The surface that the nanobody covered on Peptidase E, an alpha-aspartyl dipeptidase from Vagococcus, comprised strands near the C-terminus, their adjoining loops and a helix near the N-terminus. It presented hydrophobic side chains and backbone groups among charged residues.

Target sequence: MKQLFLCSSFQDSYQKLENFSTNKLTGSQVAFFNTASQVEEYSEYVDQSFNLLKELGMIPFVVNIESTTLEEVIVSADIIFVAGGNTFYLLQELRKSNADQLIINHINKGKLYIGESAGSVIMSPDINYIQCMDEPEKAPNLKRTDGLHVINTYPVPHAETDYLGEAALKIQDIYQDRLELVILRDDDVMIYSDVSPLEP

Starting nanobody (VHH): QVQLQESGGGLVQAGGSLRLSCAASGSTSGLNAMGWYRQAPGKEREFVAGILRNGIPLYADSVKGRFTISRDNDTVYLQMNSLKPEDTAVYYCAADRRNYIVSGSSWDYWGQGTQVTVSS

Modelled complex:
Amino acid sequence: MKQLFLCSSFQDSYQKLENFSTNKLTGSQVAFFNTASQVEEYSEYVDQSFNLLKELGMIPFVVNIESTTLEEVIVSADIIFVAGGNTFYLLQELRKSNADQLIINHINKGKLYIGESAGSVIMSPDINYIQCMDEPEKAPNLKRTDGLHVINTYPVPHAETDYLGEAALKIQDIYQDRLELVILRDDDVMIYSDVSPLEP
Amino acid sequence: QVQLQESGGGLVQAGGSLRLSCAASGSTSGLNAMGWYRQAPGKEREFVAGILRNGIPLYADSVKGRFTISRDNDTVYLQMNSLKPEDTAVYYCAADRRNYIVSGSSWDYWGQGTQVTVSS
Repeated sequence: MKQLFLCSSFQDSYQKLENFSTNKLTGSQVAFFNTASQVEEYSEYVDQSFNLLKELGMIPFVVNIESTTLEEVIVSADIIFVAGGNTFYLLQELRKSNADQLIINHINKGKLYIGESAGSVIMSPDINYIQCMDEPEKAPNLKRTDGLHVINTYPVPHAETDYLGEAALKIQDIYQDRLELVILRDDDVMIYSDVSPLEP
Repeated sequence: QVQLQESGGGLVQAGGSLRLSCAASGSTSGLNAMGWYRQAPGKEREFVAGILRNGIPLYADSVKGRFTISRDNDTVYLQMNSLKPEDTAVYYCAADRRNYIVSGSSWDYWGQGTQVTVSS
């Protein structure tokens, strides 16, 4: 059973996490990916998200995506958190390190995944739609834009904000008739879980 | 066609409790998401709580710790404890076949609403 908590801004939505999880949050080891923010000028929100996980009683640790122990670290974590930033760069680095498959496997084992902004978008079938919001040129080695495809929908974060609300509207104008968009204001959350097949 | 029928609304004193029920009928196969919204006079309709078929809930911040959503097949319940005058609203049941919940208001099926009034 997959469990995803997908948000736009964790600092604006974190209180909803306490009621979502079927597992105890306190004491949980959280593999924290700050990968998406590494090519961005501003990343203060990433530190805020890390500290909020601690305030909720969890034990986050920053993942070194280049480590030779990466697989062991991810497999042993209770929860995965992927912070925001540039979605194209995030996908490039996850694919380069094989962390993309490790994250998918972790989700398939029923472990909670928390995504913020780019961390939500990366779960979609394809991330190309987010180029109005994120710069593809930050990921010069990315050849395909296929997402991790854990969900069949396309999150659009930062809706109605002063800083990216225009980009979110443009994505809707271009894609709403072709893709199932999920519009997320900064305080909105999408919860996803796979369900049993329909019964007669 | 899906029909949603709410019950359990009424008048209660502040600090009291109410339990709302909503039964779905008709073509109910695959109603993966069910939930509750409310609309107070002069305000926009707002999300209260939702629940997936596998029992995973989502709550609005304003009701966290006071309200509990639960589900038995195609019937959804809202247990409302420690009620405050600001909880006064028409409460609407909603349902959708999609297997996710967003705190937005784009659900396929809606009930007629039931009035909850909390007196001080």

Numbering ran sequentially along each chain, without an antibody scheme, and residues belong to the binder unless attributed to the target. All structures, and all changes in binding, were computed rather than measured. Each mutant was compared with the parent, the best design up to that point.

The first mutant carried N32P, N54T and N99G. In CDR1, N32 had grazed target V195; in CDR2, N54 had packed against target M1 and hydrogen-bonded to target S193 and D194; in CDR3, N99 had rested on target Y192. Predicted affinity went down. P32 made no stable contact, and T54 and G99 only brushed the target. The shorter side chains probably could not reach their partners.

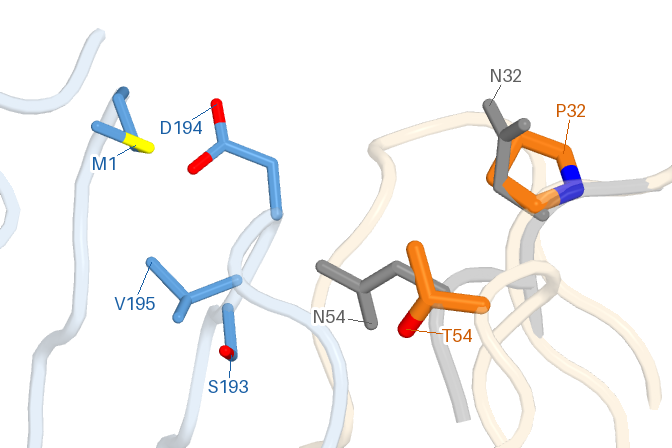
N54T and N32P near target M1, S193, D194 and V195, with old side chains gray, new ones orange and target residues blue. Dashes in these pictures mark polar contacts in a single prediction; a bond that most other predictions lack is treated as absent in the text.

A33V, I56N and S105N followed. Of the original residues, only I56 in CDR2 had held a steady contact, against target Q3 and F20. The mutations were predicted to make the nanobody bind worse. N56 retained only target F20, and N54 lost its hydrogen bond to target S193. A polar amide was plausibly a poor neighbour for the aromatic ring.

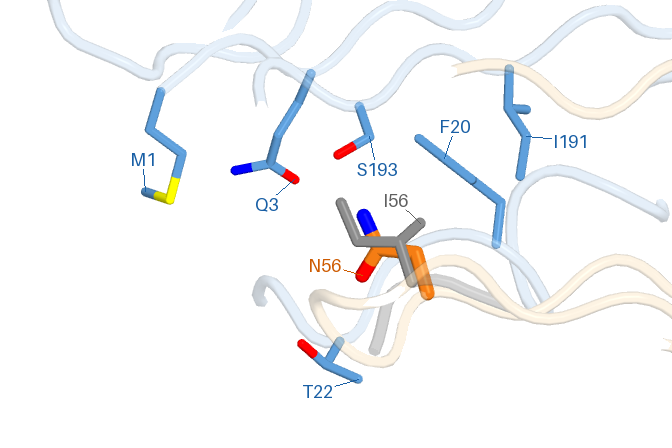
I56N with target Q3, F20, I191 and S193.

I101L, S103T and S106Q all lay in CDR3. I101 had packed on target I191 and paired with its backbone, S103 had hydrogen-bonded to target D188, and S106 had lacked a stable partner. Relative to the parent, computed affinity increased, and this mutant became the parent. L101 preserved its contacts, while T103 added packing on target K16 and hydrogen bonds to the target's V189 backbone. Q106 reached the backbone of target I183. Together they appeared to fasten the loop more fully along the strands.

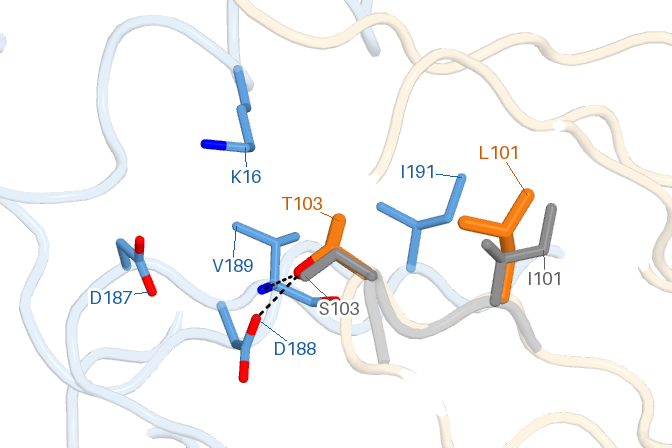
S103T and I101L with target K16, D188, V189 and I191.

The next mutant combined L52N, Y100L and G104R. L52 had packed on target I191 and S193, and G104 had skimmed target R185 and D188. Y100 had covered target T153, V182, M190 and Y192 and hydrogen-bonded to target E180. Of the two designs, the parent was the better predicted binder. N52 scarcely met the target, and L100 kept only target M190 and Y192. R104 formed a salt bridge with target E160 but approached the like-charged target R185. Lost packing probably outweighed the new ion pair.

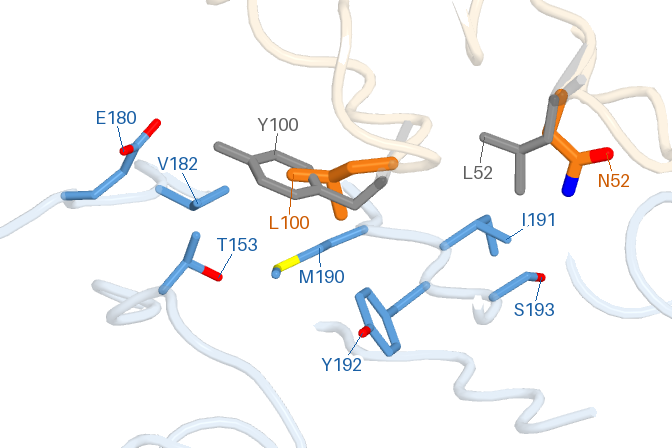
Y100L and L52N with target E180, V182, M190, I191 and Y192.

A33V and S105L, at positions without steady contacts, were then tested with I56V, whose isoleucine had lain on target F20. Modelled binding improved, and all three were kept. V56 touched target F20 and S193, but V33 and L105 remained unengaged and several interactions elsewhere disappeared. The contacts did not explain the gain.

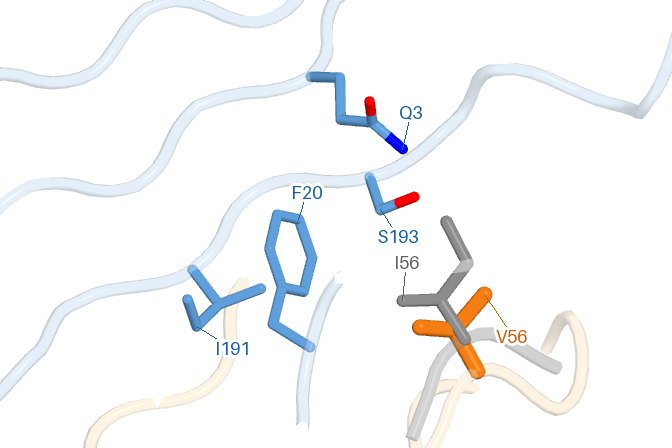
I56V with target Q3, F20, I191 and S193.

V102F, T103I and G104D altered consecutive CDR3 residues. V102 had packed on target M190, T103 had engaged target K16, D188 and V189, and the G104 backbone had bonded to target D188. With these mutations, predicted affinity fell steeply. F102 covered more hydrophobic surface, but I103 and D104 made no lasting contact. Isoleucine lacks threonine's hydroxyl, and aspartate may have been repelled by target D188.

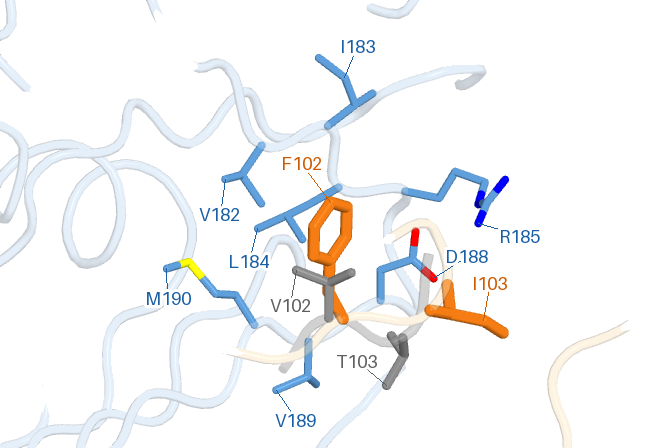
V102F and T103I with target V182, L184, D188, V189 and M190.

Another mutant brought together S29L, T103S, L105N and Q106S. S29 and L105 had lacked stable partners, whereas T103 had held target K16, D188 and V189, and Q106 had bonded to the backbone of target L181 and I183. The affinity estimate dropped. S103 kept only target D188, S106 and L29 had no steady contact, and N105 made only glancing ones. Serine was probably too short to replace the glutamine.

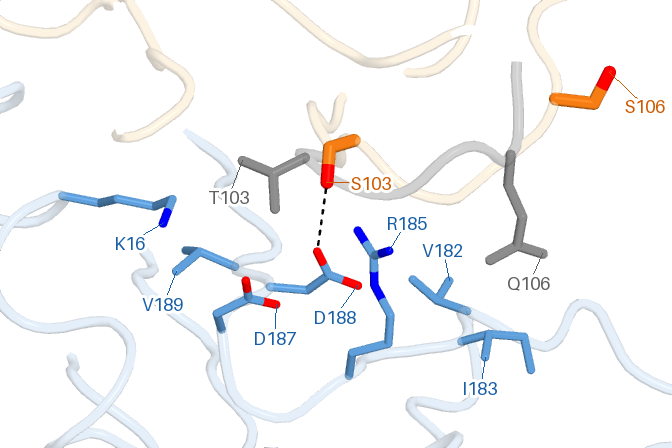
T103S and Q106S with target K16, I183, D188 and V189.

L31I, L52F, R98T and N99E spanned all three CDRs. L31 and R98 had no steady contacts in the parent, L52 had packed on target S193, and N99 had grazed target Y192. The set was predicted to make the nanobody bind better and was carried forward. F52 spread across target I191, Y192 and S193, while E99 packed on target Y192 and formed a salt bridge with target K2. I31 and T98 made little or no contact. The broader ring and complementary charge were likely contributors, though neither was tested alone.

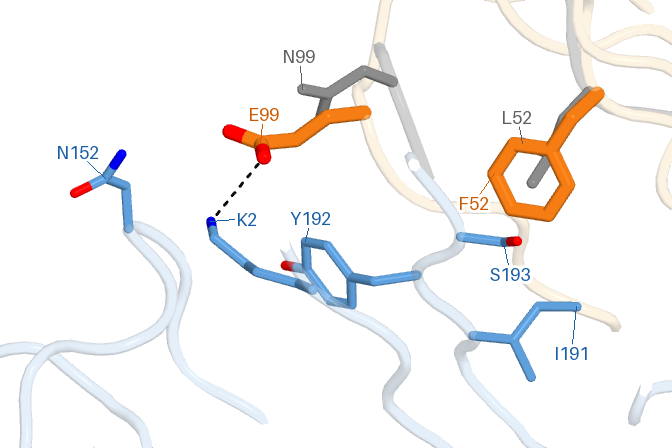
L52F and N99E with target K2, I191, Y192 and S193.

N54L, E99Q and Q106W came next. N54 had bonded to the backbone of target S193, E99 had paired with target K2, and Q106 had bonded to the backbone of target L181 and I183. Against the parent, computed affinity decreased greatly. L54 packed on target V195, W106 on target I183, and Q99 hydrogen-bonded to target Y192. These contacts apparently could not replace the salt bridge and backbone hydrogen bonds.

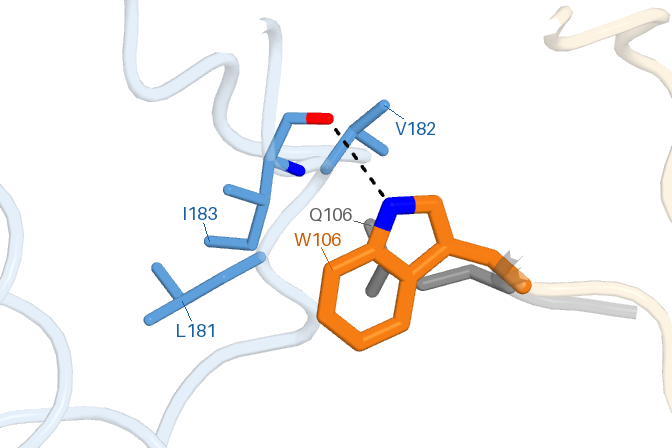
Q106W with target L181, V182 and I183.

V56L, T103K and Q106R lengthened three side chains. V56 had touched target F20, T22 and S193, while T103 and Q106 had bonded to the target's strand backbone. Between parent and mutant, the prediction strongly favored the parent. L56 lost target T22, and R106 had no stable partner. K103 formed a salt bridge with target D188 but lost the bonds to target V189 and lay near target R185, whose charge may have offset the attraction.

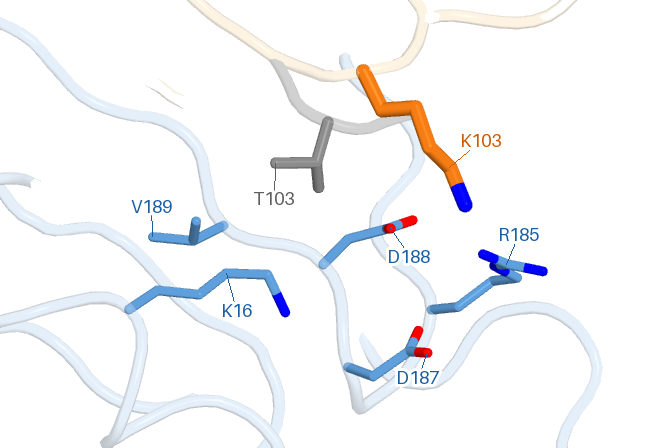
T103K with target K16, R185, D188 and V189.

N54G, T103D and Q106R replaced residues that had bonded to the backbone of target S193, V189 and L181/I183, respectively. Modelled binding worsened sharply. The mutant could not be placed reliably on the target, so its contacts were unknown. An aspartate beside target D188 was one possible liability.

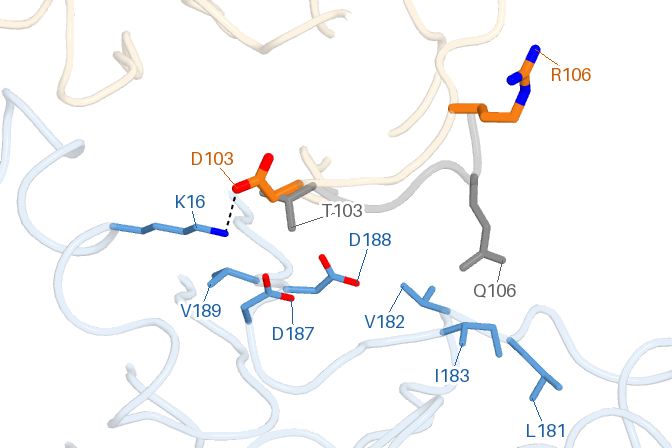
T103D and Q106R with target K16, I183, D188 and V189.

In the mutant bearing F52I, Y100V and V102L, the original F52 had covered target I191 to S193, Y100 had spanned target T153, E180, V182, M190 and Y192, and V102 had touched target M190. Here predicted affinity dropped far below the parent's. I52 retained only target I191 and V100 only target M190, although L102 added target V182. Smaller aliphatic groups seemingly could not cover the surface that the rings had occupied.

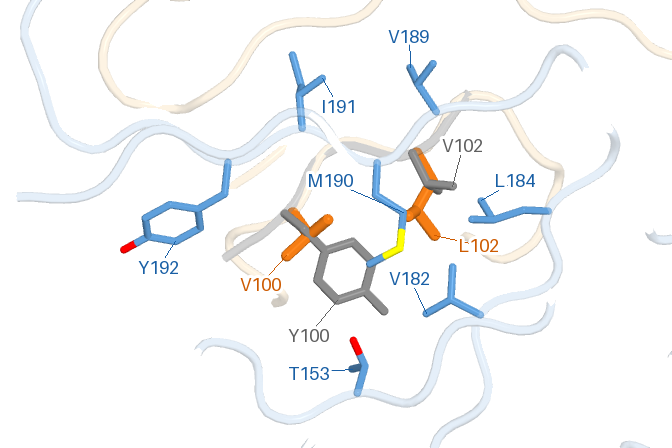
Y100V and V102L with target T153, V182, M190 and Y192.

F52Y, N54D and Y59T were confined to CDR2. F52 had lain across target I191 to S193, N54 had bonded to target S193, and Y59 had packed on target N19 and bonded to it through its backbone. Computed affinity was much lower. Y52 gained a hydrogen bond to the target's I191 backbone but lost target Y192, and T59 kept only its backbone bond. D54 moved to target S196 and P197, and V56 left target F20, suggesting a displaced loop.

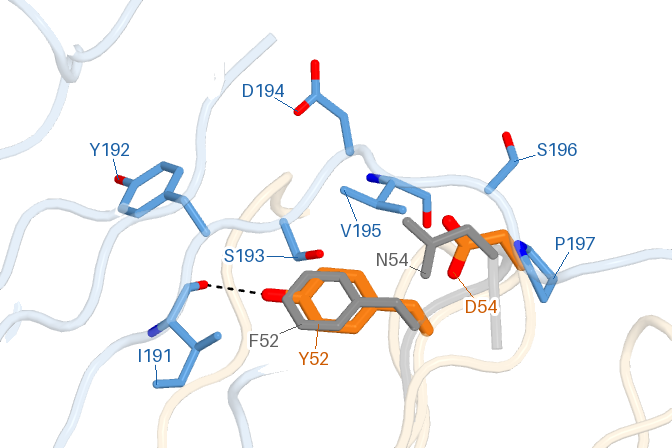
F52Y and N54D with target I191, Y192, S193, S196 and P197.

F52R, G55S and G104L replaced the ring over target I191 to S193 and two glycines with little or no target contact. They were predicted to make binding far weaker. No dependable binding arrangement emerged. A charge on the hydrophobic patch, or lost glycine flexibility, might have been responsible.

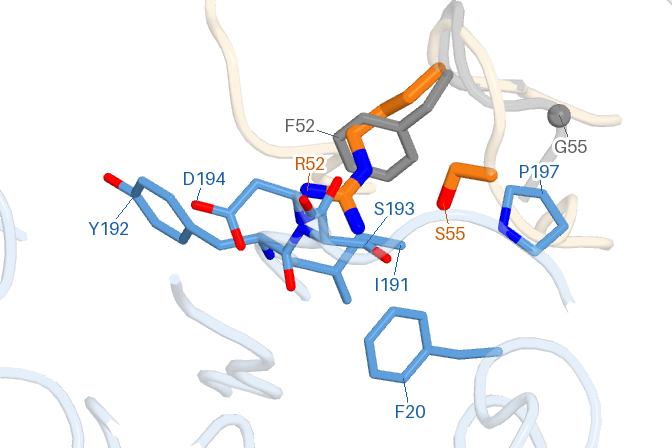
F52R and G55S, laid onto the parent's pose, with target F20, I191, Y192 and S193.

F52L, V56T and T103S changed residues that had packed on target I191 to S193, on target F20, T22 and S193, and on target K16, respectively. Compared with the parent, expected affinity declined. L52 lost target I191, T56 kept only target F20, and the E99 salt bridge disappeared. S103 retained its hydrogen bonds this time but again missed target K16, suggesting that threonine's methyl group supplied useful packing.

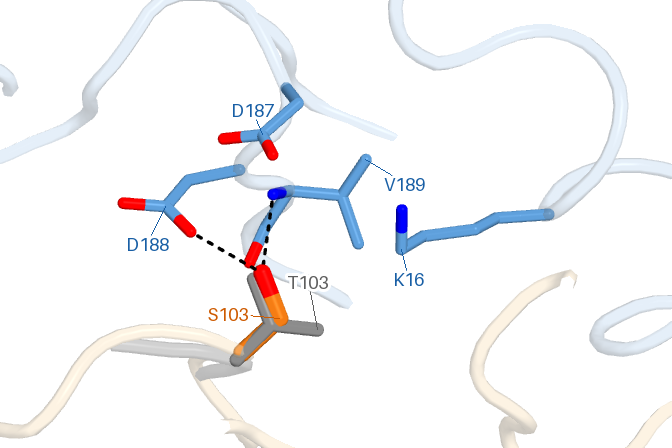
T103S with target K16, D187, D188 and V189.

V56S, E99M and L101Y affected the valine on target F20, the glutamate paired with target K2 and the leucine on target I191. Of mutant and parent, the parent was by far the stronger predicted binder. The mutant's position was too uncertain to assign contacts. Lost charge pairing, reduced hydrophobic packing and crowding by tyrosine were all possible causes.

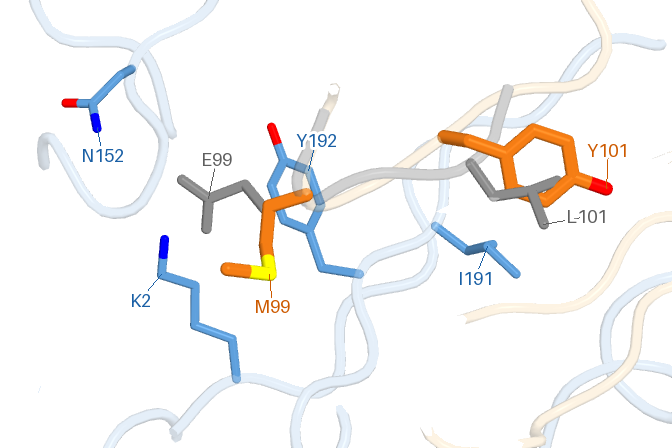
E99M and L101Y, laid onto the parent's pose, with target K2, I191 and Y192.

The best design overall therefore carried L31I, A33V, L52F, I56V, R98T, N99E, I101L, S103T, S105L and S106Q. Its interface was modelled with confidence, and it was predicted to bind far better than the starting nanobody.

Final sequence: QVQLQESGGGLVQAGGSLRLSCAASGSTSGINVMGWYRQAPGKEREFVAGIFRNGVPLYADSVKGRFTISRDNDTVYLQMNSLKPEDTAVYYCAADRTEYLVTGLQWDYWGQGTQVTVSS

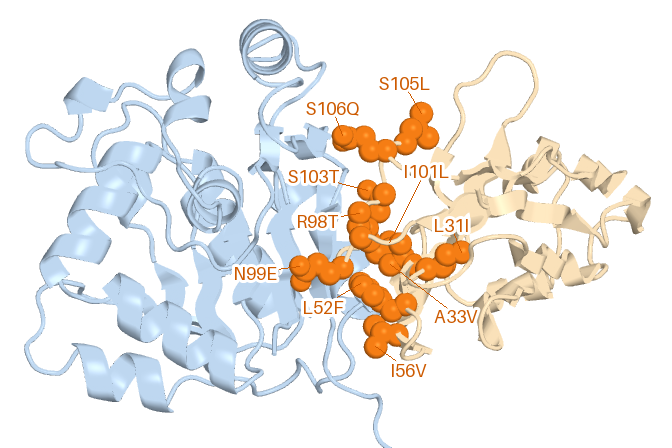
The final complex, with the target pale blue, the binder pale orange and side chains that differ from the start as orange spheres.

Because mutations came in groups, preferences at single positions remained inferences. The predictions favored a CDR3 fastened along the target's strands, with aliphatic L101 pairing with target I191, small hydroxyl-bearing T103 engaging target D188 and V189, and the long amide of Q106 reaching the backbone of target L181 and I183. They favored aromatic F52 and Y100 over the target's M190 to S193 stretch, compact hydrophobic V56 on target F20, N54 bonded to target S193, and acidic E99 opposite target K2. L58, Y59 and framework K64 held the target helix around E18 to F20. Designs were predicted to fare worse when they shrank the aromatic residues, made position 56 polar, replaced N54 or G104, introduced charge at positions 103 or 106, or traded backbone hydrogen bonds for hydrophobic bulk.